Q: The target is RNA 2',3'-cyclic phosphodiesterase from a Bacillota bacterium: MMRLKMIRAFLALELPAPIQRNLRLLQEEFSFLAREIKWVEEANLHVTLHFLGSIPAGEVERVCACAAGVAREMGPFTVEIGGLGVFPPHGKTRVFWAGIGRGKEELRKLYTNLGTSLARAGFALESRPYTPHVTLGRFRQPPVAAARLQSAIKQREEATFGSFTAREIALFESILTPGGPIYRVLQQCQLGK

The starting nanobody, numbered sequentially, is: QVQLVEYGGGSVQAGGYLRLSCVASGSVSRIYTTGWYRQAPGKERELVASIDKYGSTFYADSVKGRFTISRDNAKNTVYLQMNSLKPEDTAVYYCAASRRFSPYEPYWGQGTQVTVSS

Folding the sequences together gives this model.
Amino acid sequence: MMRLKMIRAFLALELPAPIQRNLRLLQEEFSFLAREIKWVEEANLHVTLHFLGSIPAGEVERVCACAAGVAREMGPFTVEIGGLGVFPPHGKTRVFWAGIGRGKEELRKLYTNLGTSLARAGFALESRPYTPHVTLGRFRQPPVAAARLQSAIKQREEATFGSFTAREIALFESILTPGGPIYRVLQQCQLGK
Amino acid sequence: QVQLVEYGGGSVQAGGYLRLSCVASGSVSRIYTTGWYRQAPGKERELVASIDKYGSTFYADSVKGRFTISRDNAKNTVYLQMNSLKPEDTAVYYCAASRRFSPYEPYWGQGTQVTVSS
Repeated sequence: MMRLKMIRAFLALELPAPIQRNLRLLQEEFSFLAREIKWVEEANLHVTLHFLGSIPAGEVERVCACAAGVAREMGPFTVEIGGLGVFPPHGKTRVFWAGIGRGKEELRKLYTNLGTSLARAGFALESRPYTPHVTLGRFRQPPVAAARLQSAIKQREEATFGSFTAREIALFESILTPGGPIYRVLQQCQLGK
Repeated sequence: QVQLVEYGGGSVQAGGYLRLSCVASGSVSRIYTTGWYRQAPGKERELVASIDKYGSTFYADSVKGRFTISRDNAKNTVYLQMNSLKPEDTAVYYCAASRRFSPYEPYWGQGTQVTVSS
């Protein structure tokens, strides 16, 4: 068998377009960060489950089999997007995010079960605490208006940006372009019950 | 800052019952969801039951019909009533509390041992 092309892959929940639009409007409210932050494009907004890194394209079927097996064991569930924050919570700010309310526990369960299945199939994964969120942007440098950012985050502690029923897990390929990453759906695995 | 303390663990025979309490102190107004987790030896910690500030509940399939989560807001306390206990319910039980949307790690209690004998 020839060694084939490597792809960058991750498992995630897609967000409905109305929620992606709400988050884009939120990003626009934070335009004072524009020099320091690289925004995630509206179409790329998602909830990551597992980053698989660079894998052979021939492994897609095996990853999908793992995801399908896990998805069959969980029913659809409500996911609520809301609240704002940064990673790390202390020190040099790197990520600006929107949080998860309802559905957080189901996402953690899904993450754990996917990780177990993928590890048994031989995929190497990070075993770090999973923190469900939607990345809004990544800082190239610390925010100049840090106090303004923290105040704006606090003011939106209870803000909501929509909710949806998660019905499937998607396997994505991440394709680097000069304009930024493009995410392409390789496969969708339906949640069962 | 929130502090959680679990009470009510112990040893019982199979078929028995226990009631766990989780008492919260500190910045309790920020708590949105409180849950009970358990970890048996050699196993991963798992969510058993949770309740939000409006009373909406979630139960793991393994405990549905046997366990009941409830809250007393005046006492900042969440209870787990565990009926029809089985040896496989043996674990350290942890209380956890979280804000509505925060992805930060929840506040955890120290845990309380529950042991169910055959």

A: All structures and effects here come from structure prediction, and no binding has been measured.

Q: In the first round, does the D52N variant retain less affinity than the starting design?

A: No, it is predicted to hold more, and becomes the parent. In CDR2, Asp52 makes no steady contact, whereas Asn52 packs against and hydrogen-bonds to target Glu105. A neutral amide plausibly suits that acid better than another negative charge. Binder Tyr32 also gains contacts with target Gly101 and Arg102, though a few contacts disappear elsewhere.

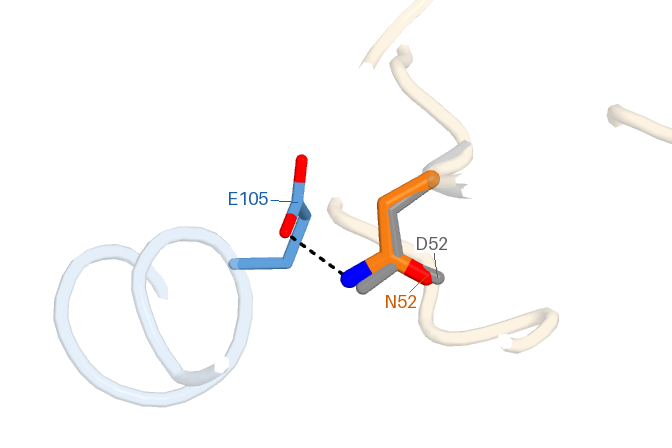
D52N by target Glu105, with the old binder overlaid on the new pose (old side chain gray, new orange, target blue). In every panel, a dashed line is a polar contact in that particular model; the description keeps to bonds found in a majority of the models.

Q: Are P103L, Y104W and P106D in CDR3 tolerated without loss of affinity?

A: Yes, predicted affinity even improves greatly, making this the new parent. Leu103 keeps proline's contact with target Trp97 and trades Thr131 for His133. Trp104 adds target Trp97 to tyrosine's contacts with Phe87 and Pro89. Binder position 106 makes no steady contact either way. Larger hydrophobic side chains may cover this aromatic patch better, but no single mutation can take the credit.

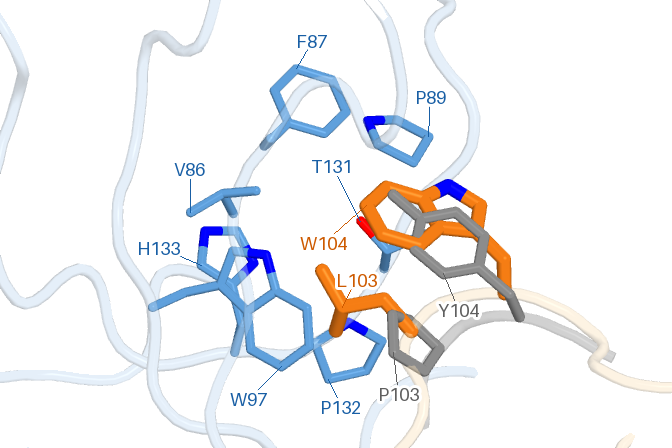
Y104W and P103L with target Phe87, Pro89, Trp97 and His133.

Q: Are Y54F in CDR2 and R100Y in CDR3 likely to make the binder stickier?

A: No, it is predicted to be far less sticky. Phe54 rests on target Arg102 as tyrosine does. Tyr100 contacts target Glu80, Gly101 and Arg102 but gives up arginine's salt bridge to Glu80, and binder Tyr32 loses its hydrogen bond to target Arg102. The added packing may be a poor substitute for those bonds.

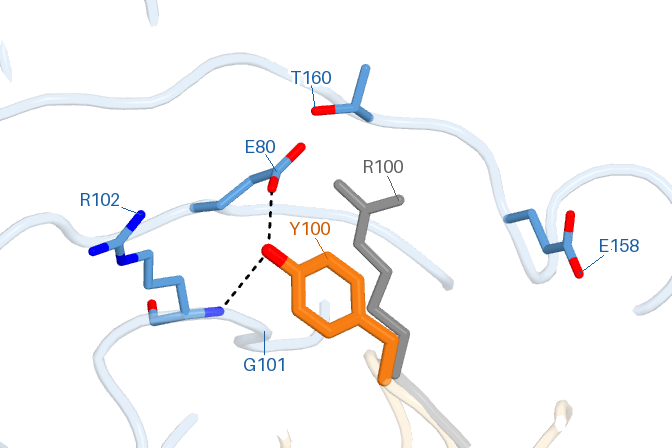
R100Y with target Glu80, Gly101 and Arg102.

Q: Do S56H and F58S in CDR2 hurt the interaction?

A: Yes, badly, in the prediction. Ser56 hydrogen-bonds to target Glu106, which histidine only grazes. Phe58 lies against Glu105, Arg108 and Lys109 on a target helix, while serine makes no steady contact. Framework residues Leu47 and Asp61 also lose their hold on target Arg108 and Thr116.

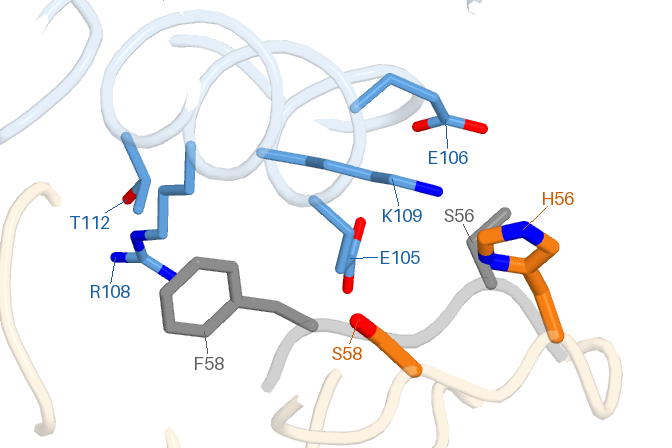
F58S and S56H with target Glu105, Glu106, Arg108 and Lys109.

Q: Does the variant with T57N and F58L retain less affinity than the parent?

A: Yes, it is expected to retain less. Thr57 only brushes the helix, and Asn57 adds a backbone hydrogen bond to target Lys109. Leu58 still meets target Arg108 and Lys109 but misses Glu105, and the same framework contacts go. A flat ring may cover these long side chains better.

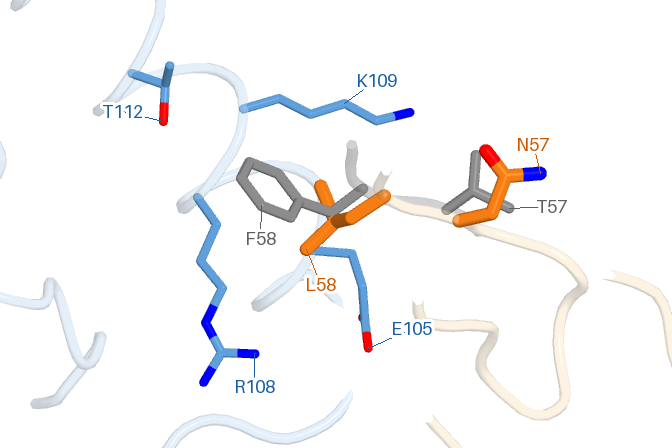
F58L and T57N with target Glu105, Arg108 and Lys109.

Q: Can the binder tolerate F58V, R99Q and F101L?

A: No, predicted affinity falls sharply, and the model cannot place the binder reliably. Besides the ring at 58, the variant loses two CDR3 features: Arg99's salt bridge to target Glu157, and Phe101's packing on a glycine-rich stretch of target strands. Their separate costs are unclear.

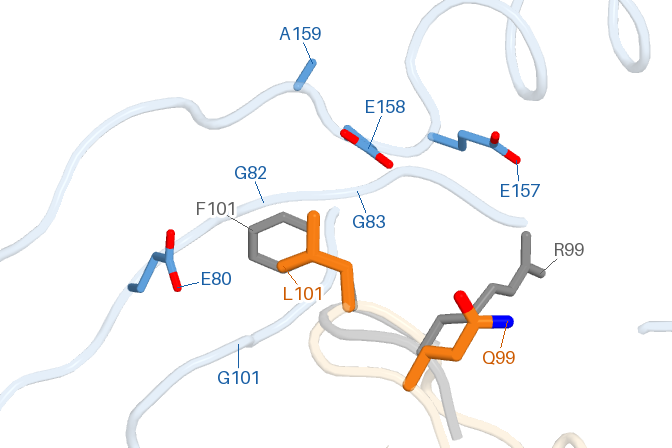
F101L and R99Q with target Gly82, Gly83, Gly101 and Glu157.

Q: Would S98E in CDR3 make the binder stickier?

A: No, it is modelled as much less sticky. Ser98 hardly reaches target Lys104. Glutamate forms salt bridges with target Lys104 and Arg108, but also sits close to target Glu105, and binder Leu47 loses its packing. Repulsion between the acids may outweigh the new bridges.

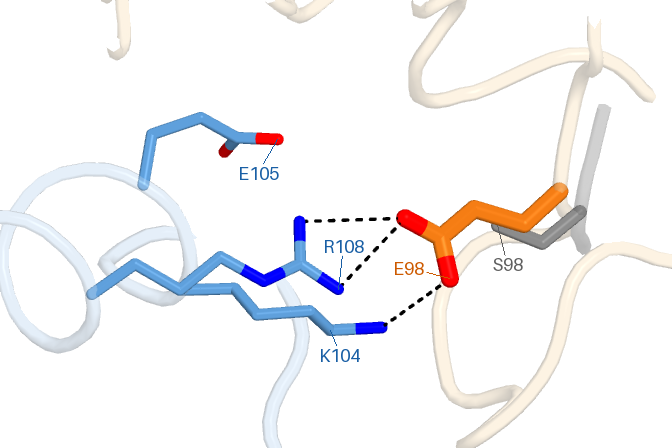
S98E with target Lys104, Glu105 and Arg108.

Q: Is S98E together with E105P, also in the binder's CDR3, likely to hurt?

A: No, the pair is predicted to help, and both are carried forward. Glu98 makes the same salt bridges, now without the close approach to target Glu105, and Leu47 keeps its contact. Binder position 105 has no steady target contact as either residue, so proline presumably acts indirectly, by shaping the loop or removing a nearby negative charge.

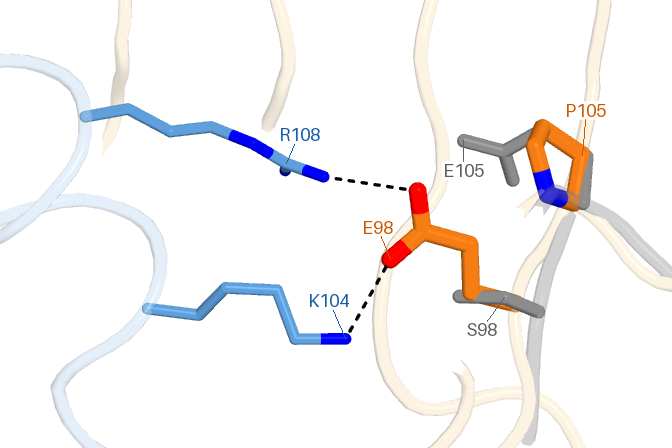
S98E and E105P with target Lys104 and Arg108.

Q: Does F101P leave the binder with less affinity?

A: Yes, far less is predicted, with no dependable pose. Phe101 spreads across target Gly82, Gly83, Gly99, Gly101 and their neighbours. Glycines leave the backbone exposed for a flat ring to lie on. Proline probably cannot cover that surface and may also distort the loop.

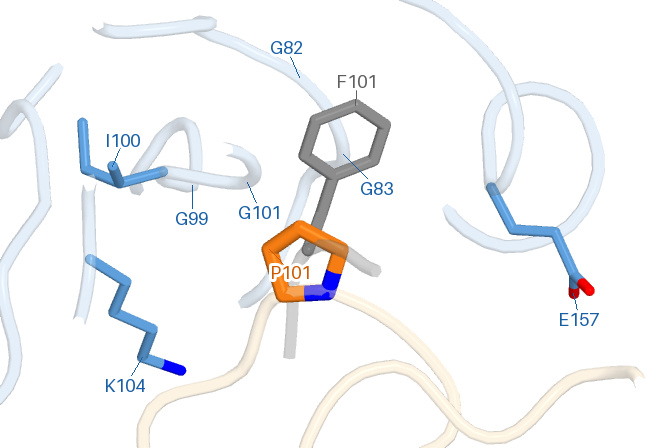
F101P with target Gly82, Gly83, Gly99 and Gly101.

Q: Are T57D and F101I tolerated?

A: No, the computed loss is large and the pose uncertain. Isoleucine is hydrophobic but branched, probably a poor match for the surface under Phe101. Asp57 also puts an acid where threonine skims target Glu105 and Lys109, so either mutation could contribute.

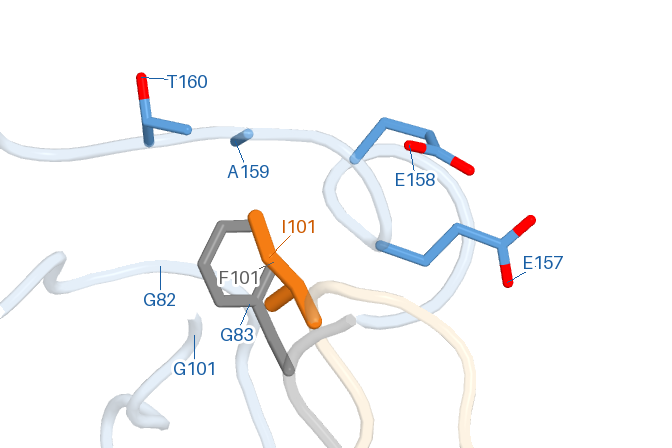
F101I with target Gly82, Gly83 and Gly101.

Q: Do Y54L, S56K and E98Q make the binder stickier?

A: No, predicted binding is about unchanged, and the parent stays. Leu54 still packs on target Arg102, and Lys56 replaces serine's hydrogen bond to target Glu106 with a salt bridge. Gln98 gives up both of glutamate's bridges, and binder Tyr32 loses its contacts. Gains and losses may cancel.

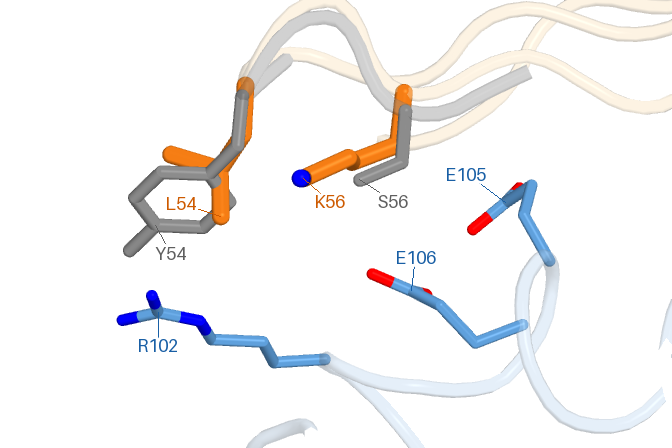
S56K and Y54L with target Arg102, Glu105 and Glu106.

Q: Would T33S in CDR1, with Y54F, hurt the interaction?

A: No, the prediction stays about the same, so neither is kept. Ser33 lacks threonine's hydrogen bond to target Glu105, while Phe54 preserves the packing on target Arg102. That suggests R100Y was the costlier partner when paired with Y54F earlier.

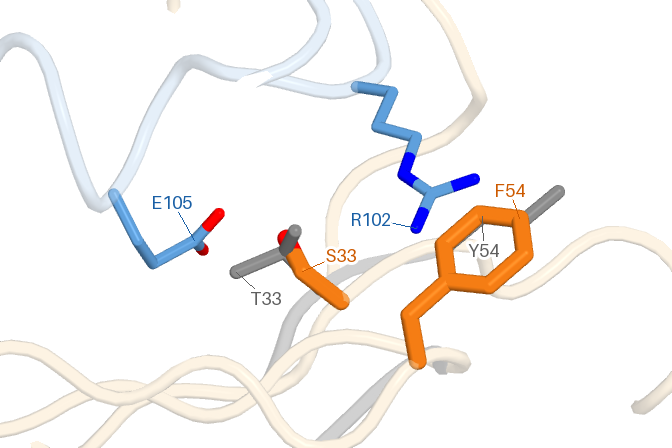
Y54F and T33S with target Arg102 and Glu105.

Q: Does the R100S variant retain less affinity?

A: Yes, less is predicted. Serine loses the salt bridge to target Glu80 and only skims Glu157. Binder Tyr32 gains a hydrogen bond to the backbone of target Gly101, apparently too little to compensate. This single mutation supports a long, positive side chain here.

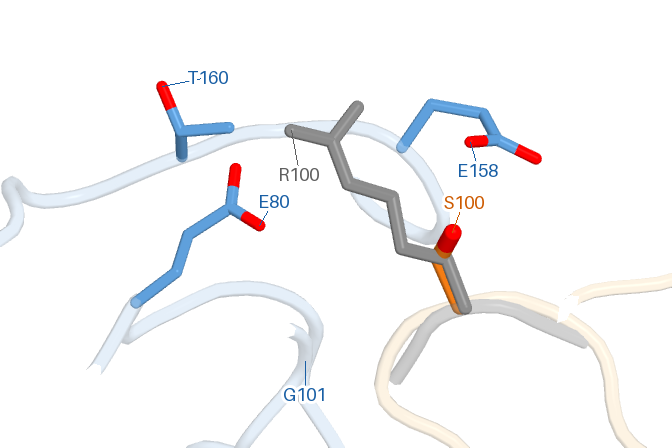
R100S with target Glu80, Gly101 and Glu158.

Q: Does the binder tolerate S56N, F58Q and F101H?

A: No, expected affinity drops steeply, and no convincing pose emerges. Both phenylalanines become more polar, which probably weakens packing on the target's helix and strands. The serine that bonds to target Glu106 changes too, so the effects cannot be separated.

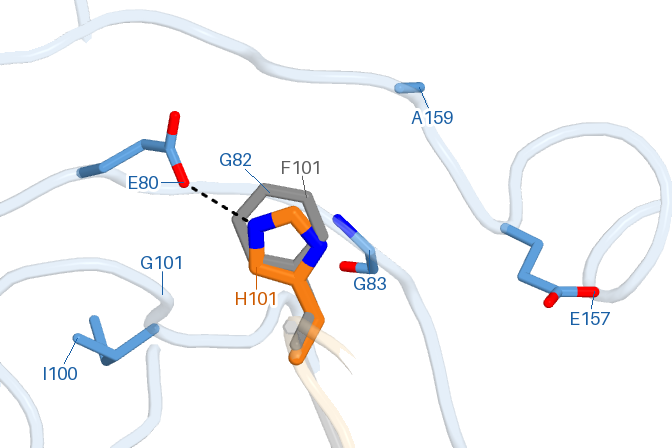
F101H with target Gly82, Gly83 and Gly101.

Q: Are R99I and R100H likely to make it stickier?

A: No, it is predicted to be far less sticky, with its placement unresolved. The arginines pair with target Glu157 and Glu80, respectively. Isoleucine and a mostly neutral histidine are unlikely to replace those salt bridges.

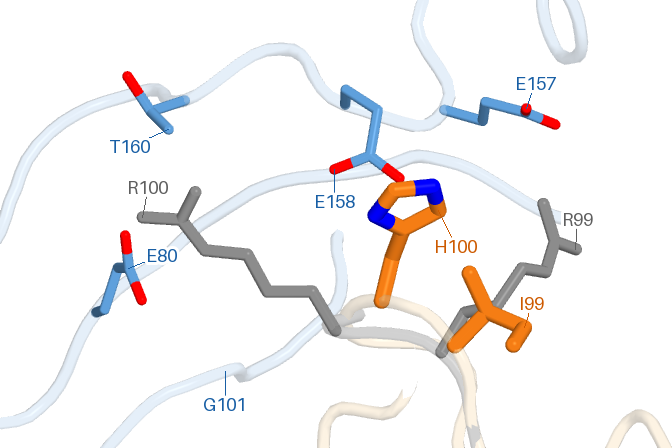
R100H and R99I overlaid on the parent's pose, with target Glu80 and Glu157.

Q: Does F58D hurt the interaction?

A: Yes, the modelled damage is large. Aspartate makes only glancing contact with target Arg108 and Lys109, despite their opposite charge. Binder Leu47, Ser50 and Asp61 lose contacts, though Arg100 gains a backbone hydrogen bond to target Lys104. Position 58 seems to need the ring's packing more than a complementary charge.

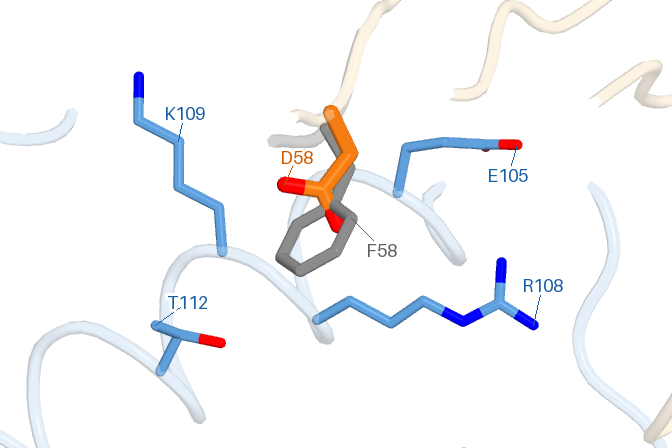
F58D with target Glu105, Arg108 and Lys109.

Q: Is less affinity retained with T57K and F101S?

A: Yes, much less is predicted, and the pose is unreliable. Serine is probably too small to cover Phe101's site. Lysine replaces a threonine lying near target Lys109, and its own effect is unknown.

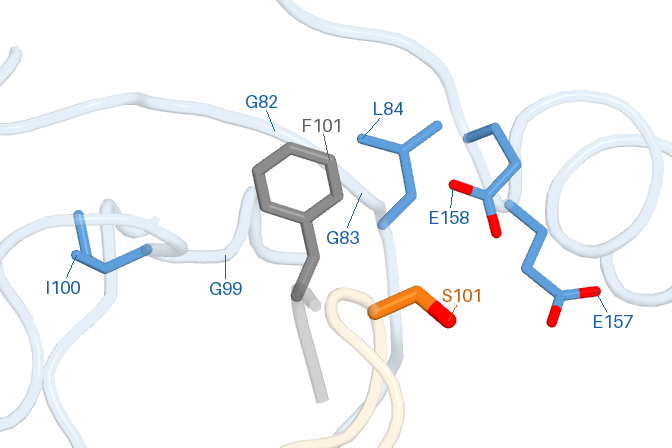
F101S with target Gly82, Gly83 and Gly99.

Q: Are R30Q and T33N in CDR1, with S50G in CDR2, tolerated?

A: No, predicted affinity is lost. Binder position 30 has no steady contact before or after, and Asn33 keeps threonine's hydrogen bond to target Glu105. Gly50 loses serine's bond to that glutamate, and binder Asn52's bond goes too. Thinning this network may explain the decline.

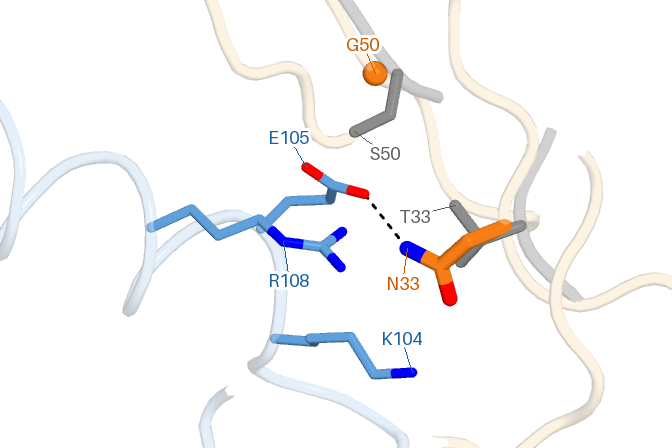
T33N and S50G with target Lys104, Glu105 and Arg108.

Q: Which design comes out best, and what does this target want?

A: The best carries D52N, S98E, P103L, Y104W, E105P and P106D. It is predicted to bind far better than the start, with a confidently modelled interface.

Its sequence is: QVQLVEYGGGSVQAGGYLRLSCVASGSVSRIYTTGWYRQAPGKERELVASINKYGSTFYADSVKGRFTISRDNAKNTVYLQMNSLKPEDTAVYYCAAERRFSLWPDYWGQGTQVTVSS

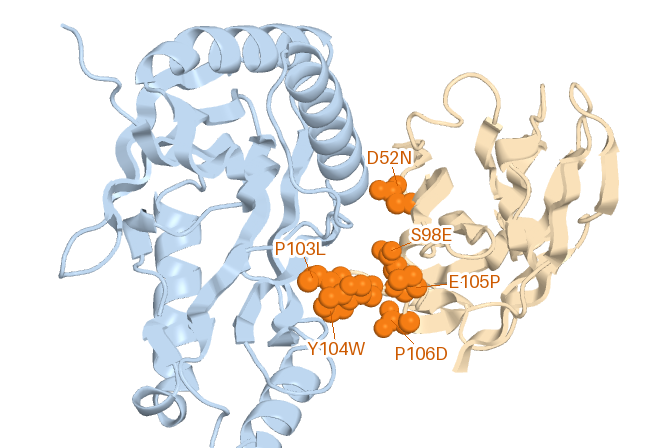
The final complex, with the target pale blue, the binder pale orange and changed side chains as orange spheres.

The predictions favor phenylalanine at binder position 58, against the target's helix, and at 101, on its glycine-rich strands. They favor large hydrophobic residues at 103 and 104 for the aromatic patch, and arginines at 99 and 100 facing target Glu157 and Glu80. Target Glu105 is best met by neutral hydrogen-bond donors at binder positions 50 and 52, while 33, 54 and 56 appear more flexible.

Glutamate at 98 can pair with target Lys104 and Arg108, but is favored only alongside binder Pro105. The predictions argue against replacing either phenylalanine, giving up the arginine salt bridges, or placing an acid close to target Glu105.